# Tuning a minibinder against tail completion protein gp17

The starting design is a 75-residue minibinder that lays one strand and one helix against a β-sheet of its target, tail completion protein gp17 from unclassified Sphingomonas. The target sequence shown may be a single domain of that protein.

Target: MIEPKLYARLSTLCPNVYPNVAPANYKTPCAVYQCLETETFNTLDGYSNDSFVTFQISISSTVYREASNLARSIRNSLRDWQEDGVHAASWLNEVVAVDDTEDVTLHRIMLFFKFFTTD

Starting design: SRLRIELRDPESPFGRAAAERLLRAAGFDIPDLEGLPRRILSEDRDSADVELDGGRLTMRLDRRANRAVLVFRPN

Predicted structure:
């Protein structure tokens, strides 16, 4: 499965890494990863263990430069990522948000990647 | 006081869905954000201004840069 490997790789770059949703008491800077979609393949002779999986990785910080630097580091790390069961990575898109609706401004950068994987 | 979202490639469903999730996480009910960037592109408009429950959403499309900026201002 790719999720434990993604967690391990993100944890080398960001001190606070959470699956799916940050807890109520989360710390910044943080990275939240979430699987959005899985596309499996079948062959004429049977089911394949290969798939394309799409992830959102949300980086949040109260300091824009910190969020921006982390997003760049994570994008570069994942772009070149290959290991057993992780064959290719494609950067799909990026969303930048600034949430100033509360007392503390929060900067978010969300990266979207598609990975070609074998379980 | 506002939420500003910049989308690279507004045609991408991932960016639109992310914008919707950000707005919902901030506590605002967004009934039909998914289709609005498509309608702007189809109708040759560069901007939209929409009254929502709890605030006002403005959207601007830069067709040359293939980018959109959404700004939500709560009441």
């Amino acid at each position: 499965m790719i999720e434990p490997k993604l967690y391990a790789r993100l944890s080398t770059l960001c001190p606070n890494v959470y699956p799916n949703v940050a807890p109520a008491n989360y710390k910044t800077p943080c990275a939240v990863y979430q699987c959005l979609e899985t596309e499996t393949f079948n062959t004429l002779d049977g089911y394949s263990n290969d798939s394309f999986v799409t992830f959102q990785i949300s980086i949040s910080s109260t300091v824009y430069r910190e969020a921006s630097n982390l997003a760049r580091s994570i994008r570069n790390s994942l772009r070149d990522w290959q290991e057993d069961g992780v064959h290719a990575a494609s950067w799909l898109n990026e969303v930048v948000a600034v949430d100033d609706t509360e007392d503390v401004t929060l900067h978010r950068i969300m990266l979207f990647f598609k990975f070609f994987t074998t379980d | 006081s506002r939420l500003r979202i910049e989308l690279r490639d507004p045609e991408s469903p991932f960016g639109r869905a992310a914008a919707e999730r950000l707005l919902r996480a901030a506590g605002f009910d967004i009934p039909d954000l998914e289709g609005l960037p498509r309608r702007i592109l189809s109708e040759d408009r560069d901007s939209a201004d929409v009254e929502l429950d709890g605030g006002r959403l403005t959207m601007r499309l830069d067709r040359r840069a293939n980018r959109a900026v959404l700004v939500f201002r709560p009441n």

All structures and binding effects here come from calculation, not from experiment.

The binder's first strand runs alongside a target strand. Binder Arg2, Arg4 and Glu6 form backbone hydrogen bonds with target Asp100, Val98 and Val96, respectively, while binder Leu3 rests on target Asp99 and binder Leu7 on target Val95. In the loop that follows, binder Arg8 lies against target Trp91, and binder Ser12 hydrogen-bonds to target Asn93.

The binder's first helix covers the face of the sheet. Its Phe14 sits among target Thr54, Leu92 and Phe112, and its Ala18 meets target Met110 and Phe112. Farther along, binder Arg21 hydrogen-bonds to target Gln56, and binder Leu22 touches target Met110.

Each design applies one or more swaps to the incumbent, the best binder so far, and is compared with it.

## Design 1: S1Y

With S1Y, predicted affinity falls. Ser1, at the binder's amino terminus, only grazes target Asp100 and Thr101. The tyrosine variant cannot be placed reliably on the target, so its contacts offer no explanation. The starting design remains the incumbent.

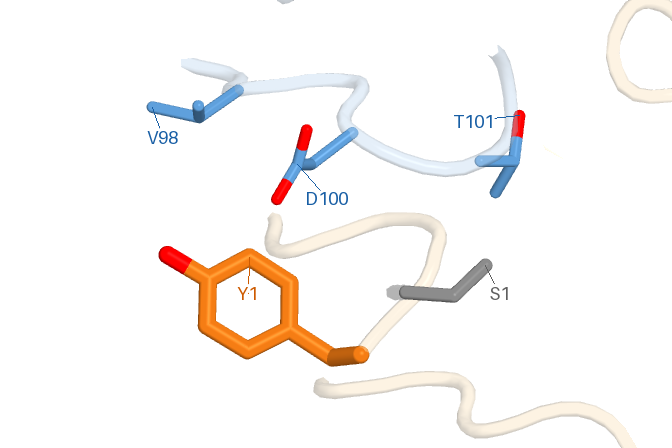
S1Y overlaid on the earlier pose near target Val98, Asp100 and Thr101, with the old side chain gray, the new one orange and target residues blue. Dashes in these pictures mark polar contacts in a single prediction; the discussion ignores those that don't recur across predictions.

## Design 2: F14R

F14R is disfavored by the calculation. Binder Phe14 occupies a largely nonpolar patch formed by target Thr54, Leu92 and Phe112, and with arginine no dependable binding mode emerges. Burying a charge there probably costs hydration that the patch cannot repay. The swap is dropped.

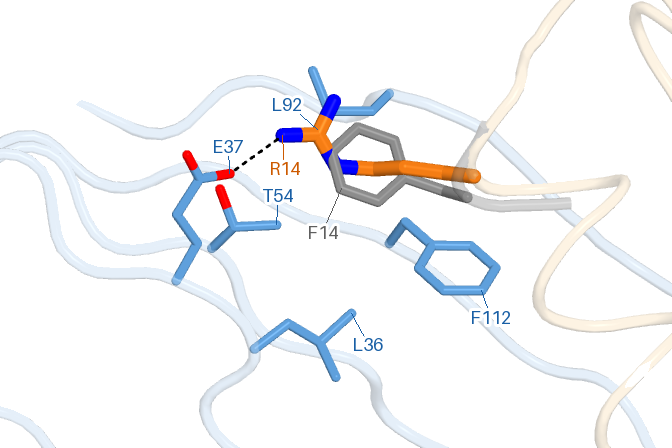
F14R beside target Leu36, Glu37, Thr54, Leu92 and Phe112.

## Design 3: F14Y

Predicted affinity rises with F14Y. Binder Tyr14 keeps the ring's contacts with target Thr54, Leu92 and Phe112, adds one with Leu36, and hydrogen-bonds to Glu37. Tyrosine seems to suit a nonpolar patch with an acidic rim, since it preserves the aromatic surface while offering a hydroxyl to the carboxylate. This design becomes the incumbent.

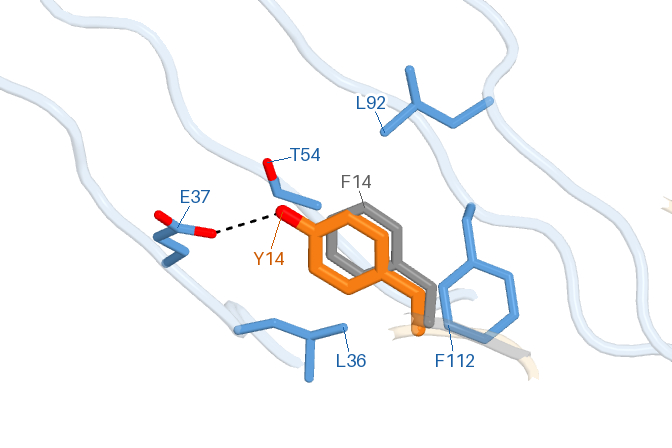
F14Y among target Leu36, Glu37, Thr54, Leu92 and Phe112.

## Design 4: I5R

I5R is expected to hurt badly. Binder Ile5, in the first strand, makes only glancing contact with target Val95, Val96 and Ala97, yet the arginine variant has no well-defined position on the target. Isoleucine favors strand geometry and may also support the binder's core, so a long, charged replacement could unsettle the pairing strand. Ile5 stays.

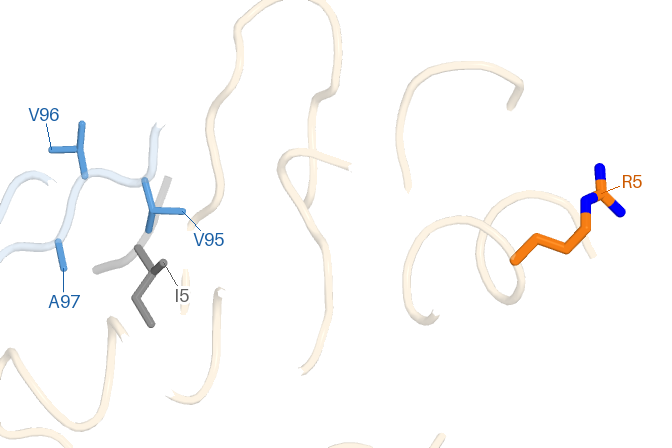
I5R superimposed on the earlier pose, with target Val95, Val96 and Ala97.

## Design 5: R2N

R2N leaves predicted affinity about level. Binder Asn2 makes the same backbone hydrogen bond to target Asp100 as Arg2 does, although elsewhere binder Arg8 stops leaning on target Glu94. A bond between backbones needs no particular side chain, which likely explains the tolerance. The incumbent keeps Arg2.

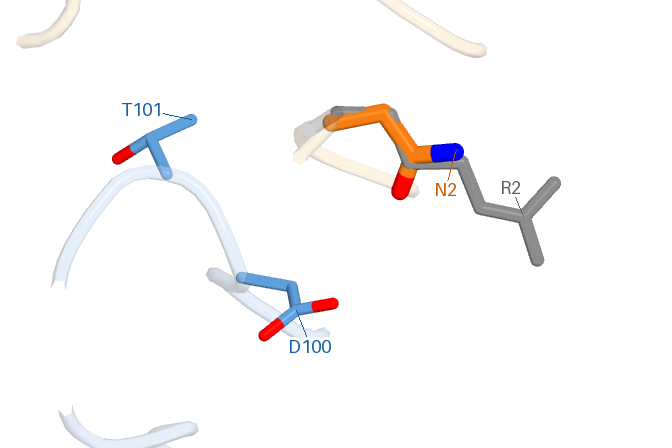
R2N next to target Asp100 and Thr101.

## Design 6: R8S

The R8S design outperforms the incumbent in silico. Binder Arg8 lies against target Trp91 and Glu94 and shares a backbone hydrogen bond with Glu94. Ser8 gives up Trp91 but retains the Glu94 contacts, and it adds hydrogen bonds to target Asn93 and to the backbone of Glu94.

A short side chain holds its polar group close to the main chain, which plausibly suits a spot where the two backbones are already near each other. R8S is carried forward with F14Y.

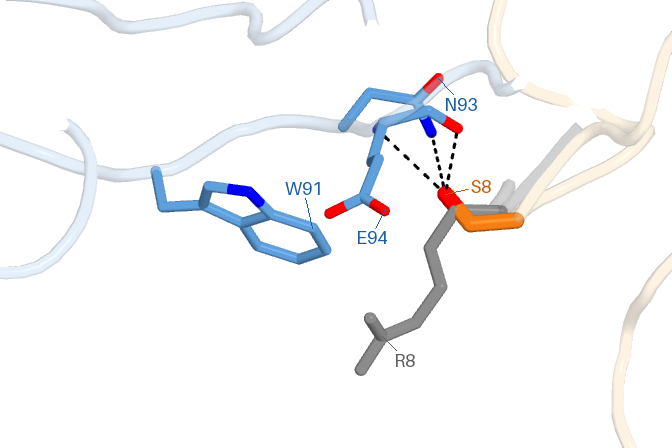
R8S with target Trp91, Asn93 and Glu94.

## Design 7: L7M + A18D + R21Y + L22Q

Predicted affinity decreases sharply with L7M + A18D + R21Y + L22Q. In the incumbent, binder Leu7 touches target Val95, binder Ala18 and Leu22 touch target Met110, and binder Arg21 bonds to target Gln56. The variant yields no trustworthy complex. Putting aspartate and glutamine against a nonpolar methionine is a plausible cause, but no single swap can be blamed, and all are discarded.

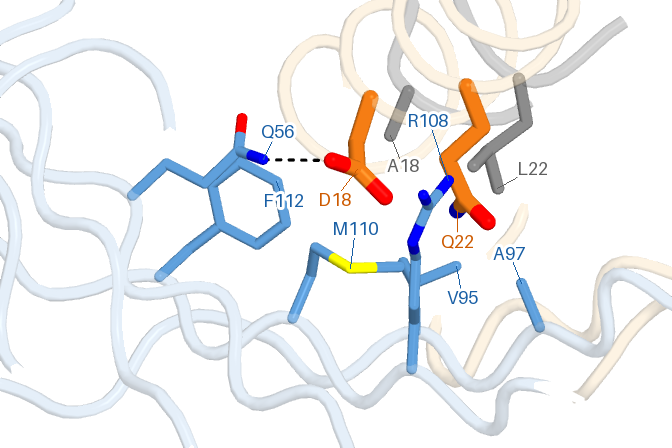
The A18D and L22Q swaps near target Gln56, Val95, Ala97, Arg108, Met110 and Phe112.

## Design 8: S1Y

S1Y, now made in the binder carrying Tyr14 and Ser8, underperforms in silico. Where binder Ser1 brushes target Asp100 and Thr101, Tyr1 settles on target Val98, and binder Arg2 gains a contact with target Thr101. These additions do not account for the decline, a reminder that more contact need not mean a better design. Ser1 is retained.

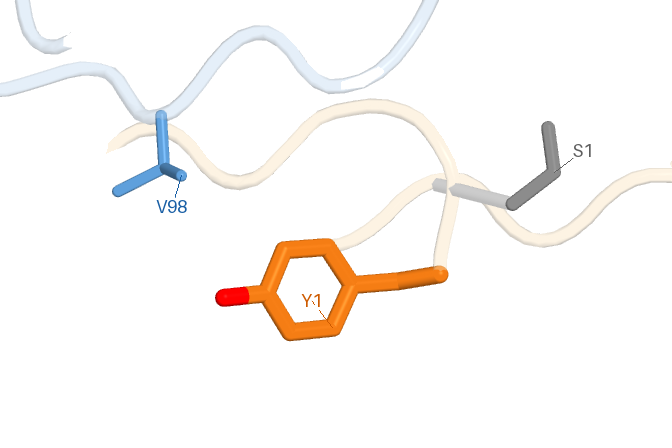
S1Y near target Val98, with the old binder laid onto the new pose.

## Design 9: R4A + I5L + A18K + L22G

The combination R4A + I5L + A18K + L22G is strongly disfavored by the calculation. Before the swaps, binder Arg4 pairs with the backbone of target Val98, binder Ile5 skims the same strand, and binder Ala18 and Leu22 cover target Met110. Afterward, the binder's placement is uncertain.

Lysine may crowd the space that alanine fits, while glycine removes a nonpolar side chain and tends to destabilize helices. The strand swaps could contribute too, and the effects cannot be separated. None is kept.

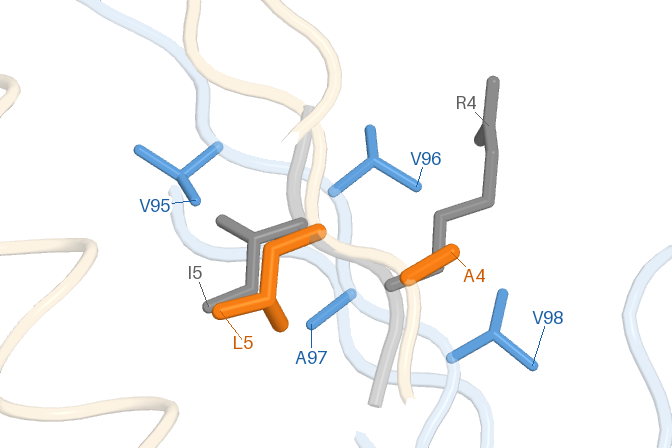
The R4A and I5L swaps overlaid on the earlier pose, along target Val95, Val96, Ala97 and Val98.

## Design 10: L3A

With L3A, predicted affinity falls steeply. Binder Leu3 rests against target Asp99, and the alanine variant finds no convincing fit. A lone methyl group is probably too short to supply the packing at this end of the strand. The incumbent is unchanged.

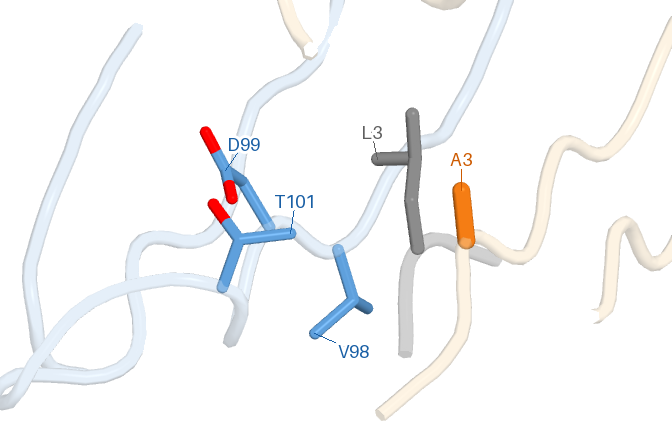
L3A beside target Val98, Asp99 and Thr101.

## Design 11: L3E

L3E underperforms by a wide margin in silico. The calculation cannot locate this variant on the target with confidence, so its new contacts are unknown. Because binder Leu3 lies against target Asp99, glutamate there would bring two negative charges together, and repulsion is a reasonable guess at the cause. Leu3 stays.

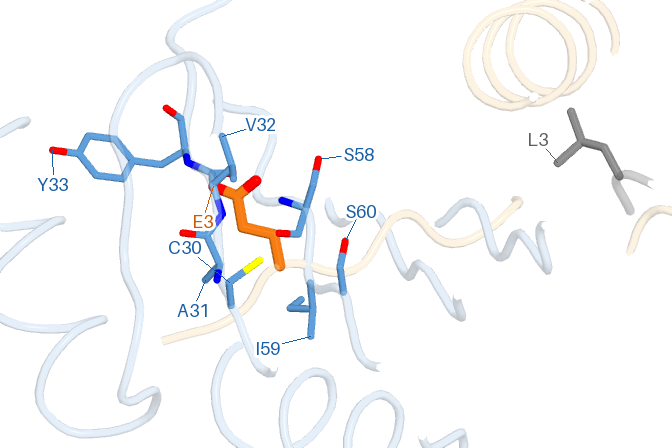
L3E laid onto the earlier pose, with target residues including Cys30, Tyr33, Ser58 and Ser60.

## Design 12: E6T + S12N + I30V + L41A

Predicted affinity increases with E6T + S12N + I30V + L41A. Binder Thr6 preserves the backbone bond that Glu6 makes with target Val96. Binder Ser12 scarcely reaches target Asn93 in the incumbent, whereas Asn12 both presses against it and hydrogen-bonds to it. Binder positions 30, in a loop, and 41, in the second helix, have no consistent target contact before or after. Elsewhere, binder Ala18 loses touch with target Met110.

Asparagine's longer reach and threonine's preference for strands could both help, but the credit belongs to the group. All four swaps enter the incumbent.

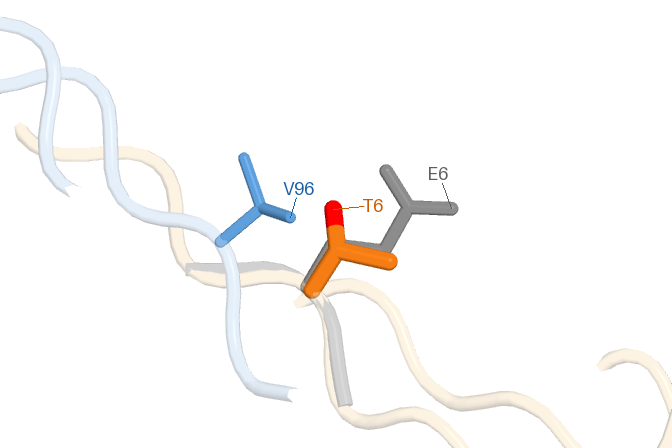
The E6T swap opposite target Val96.

## Design 13: F72I

F72I is favored by the calculation. Position 72 lies in the binder's fourth strand, where neither phenylalanine nor isoleucine makes lasting contact with the target, so the interface does not explain the gain. An effect on the binder's own fold is possible. Ile72 is carried forward.

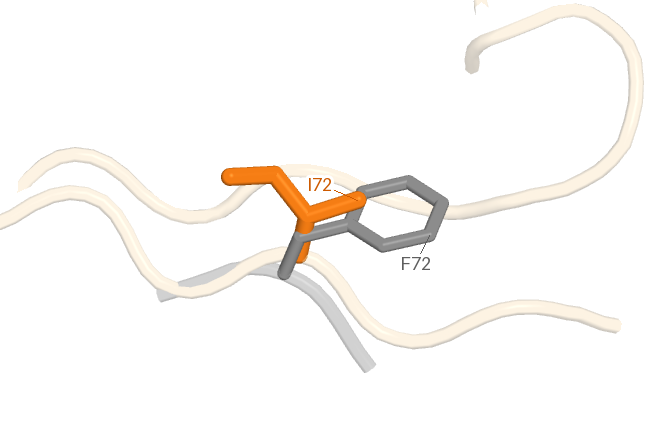
F72I, with no target residue close enough to be drawn.

## Design 14: R21Q

R21Q makes little difference to predicted affinity. Binder Gln21 hydrogen-bonds to target Gln56 as Arg21 does, and binder Ala18 picks up contacts with target Val95 and Met110. A neutral polar side chain apparently serves about as well as a charged one here. The incumbent retains Arg21.

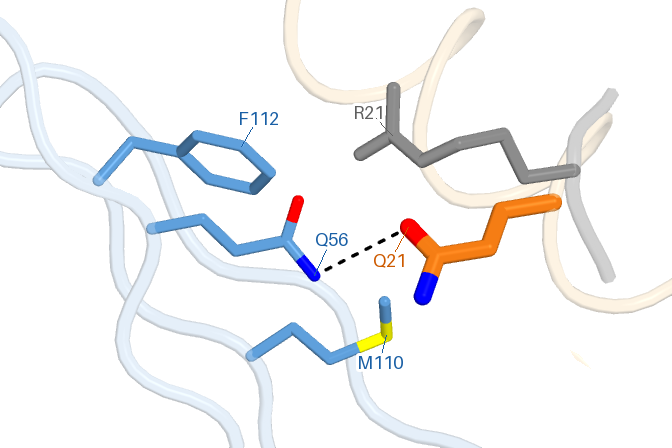
R21Q with target Gln56, Met110 and Phe112.

## Design 15: Y14A

Y14A is expected to hurt severely. Binder Tyr14 bonds to target Glu37 and nestles against Thr54, Leu92 and Phe112, of which Ala14 reaches only Phe112. Binder Asn12 also loses a hydrogen bond to the backbone of target Leu92, and a new contact between binder Leu22 and target Ala97 does not compensate. The ring appears to anchor the helix and perhaps steadies the adjoining loop. Tyr14 is kept.

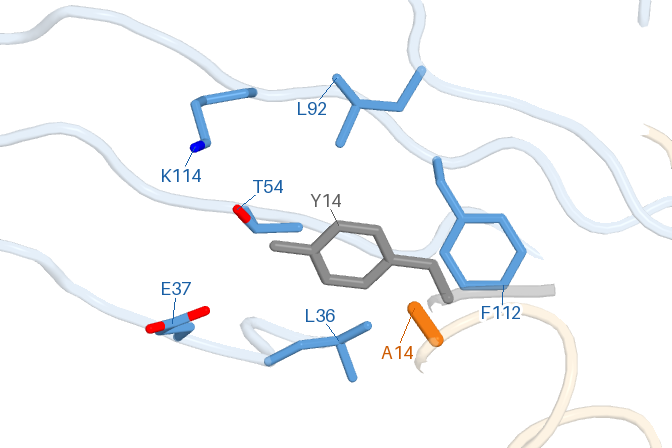
Y14A amid target Leu36, Glu37, Thr54, Leu92, Phe112 and Lys114.

## Design 16: N12M

Predicted affinity decreases greatly with N12M. In the incumbent, binder Asn12 hydrogen-bonds to the backbone of target Leu92 and lies against Asn93, while the methionine variant gives no reliable arrangement. Serine and asparagine are both small and polar, so methionine's greater length and poor hydrogen bonding may be what this loop cannot accommodate. The swap is rejected.

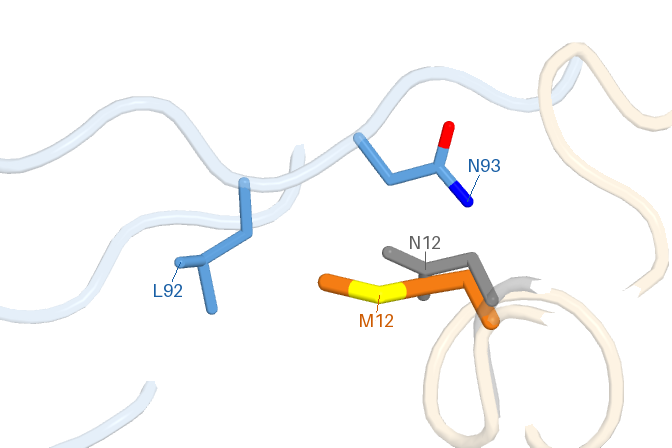
N12M next to target Leu92 and Asn93.

## Design 17: L3K

With L3K, predicted affinity holds roughly steady. Binder Lys3 replaces leucine's packing against target Asp99 with a salt bridge, and binder Ser1 gains a contact with target Thr101. Taken with the alanine and glutamate results, this suggests that position 3 needs a sizable side chain without negative charge. Lysine brings no clear gain, perhaps because exposed salt bridges compete with water, and Leu3 remains.

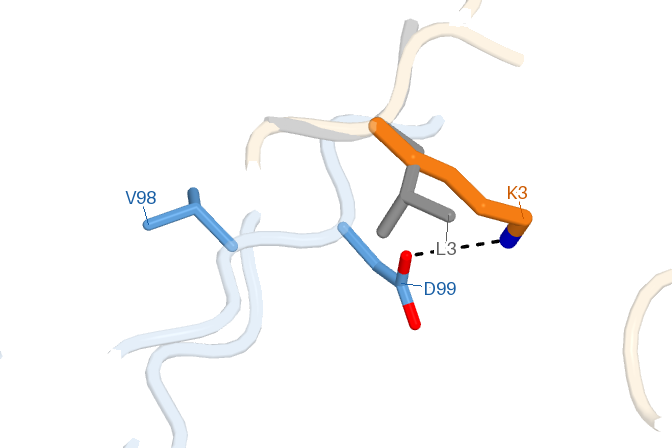
L3K beside target Val98 and Asp99.

## The resulting binder

The best overall is design 13, which carries E6T + R8S + S12N + F14Y + I30V + L41A + F72I. It far outperforms the starting design in silico, and its interface is predicted with confidence.

Final design: SRLRITLSDPENPYGRAAAERLLRAAGFDVPDLEGLPRRIASEDRDSADVELDGGRLTMRLDRRANRAVLVIRPN

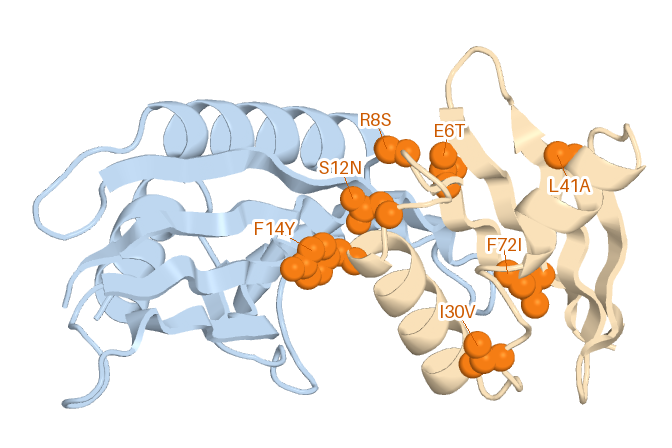
The whole final complex, with the target pale blue, the binder pale orange and the side chains that differ from the start as orange spheres.

## What gp17 wants from a binder

The predictions favor a binder that pairs with the target's backbone from Glu94 to Asp100, using binder positions 2, 4, 6 and 8. Position 2 accepts arginine or asparagine, while at position 8 serine, with its extra hydrogen bonding, is preferred to arginine. Between these, the favored strand has leucine or lysine at position 3 against target Asp99, isoleucine at position 5, and leucine at position 7 against target Val95.

On the face of the sheet, the calculations favor an aromatic ring at binder position 14, especially tyrosine, which covers target Thr54, Leu92 and Phe112 while bonding to Glu37. They also favor a small polar residue at binder position 12, near target Leu92 and Asn93, and accept arginine or glutamine at binder position 21 as a partner for target Gln56. The best binder keeps nonpolar Ala18 and Leu22 over target Phe112 and Met110, though neither position is tested alone. Away from the interface, isoleucine is preferred to phenylalanine at binder position 72.

The swaps expected to hurt, and so to be avoided, put tyrosine at binder position 1, alanine or glutamate at 3, arginine at 5, methionine at 12, or arginine or alanine at 14. Charge at position 18 and loss of leucine at 22 also deserve caution, on the weaker evidence of combined swaps.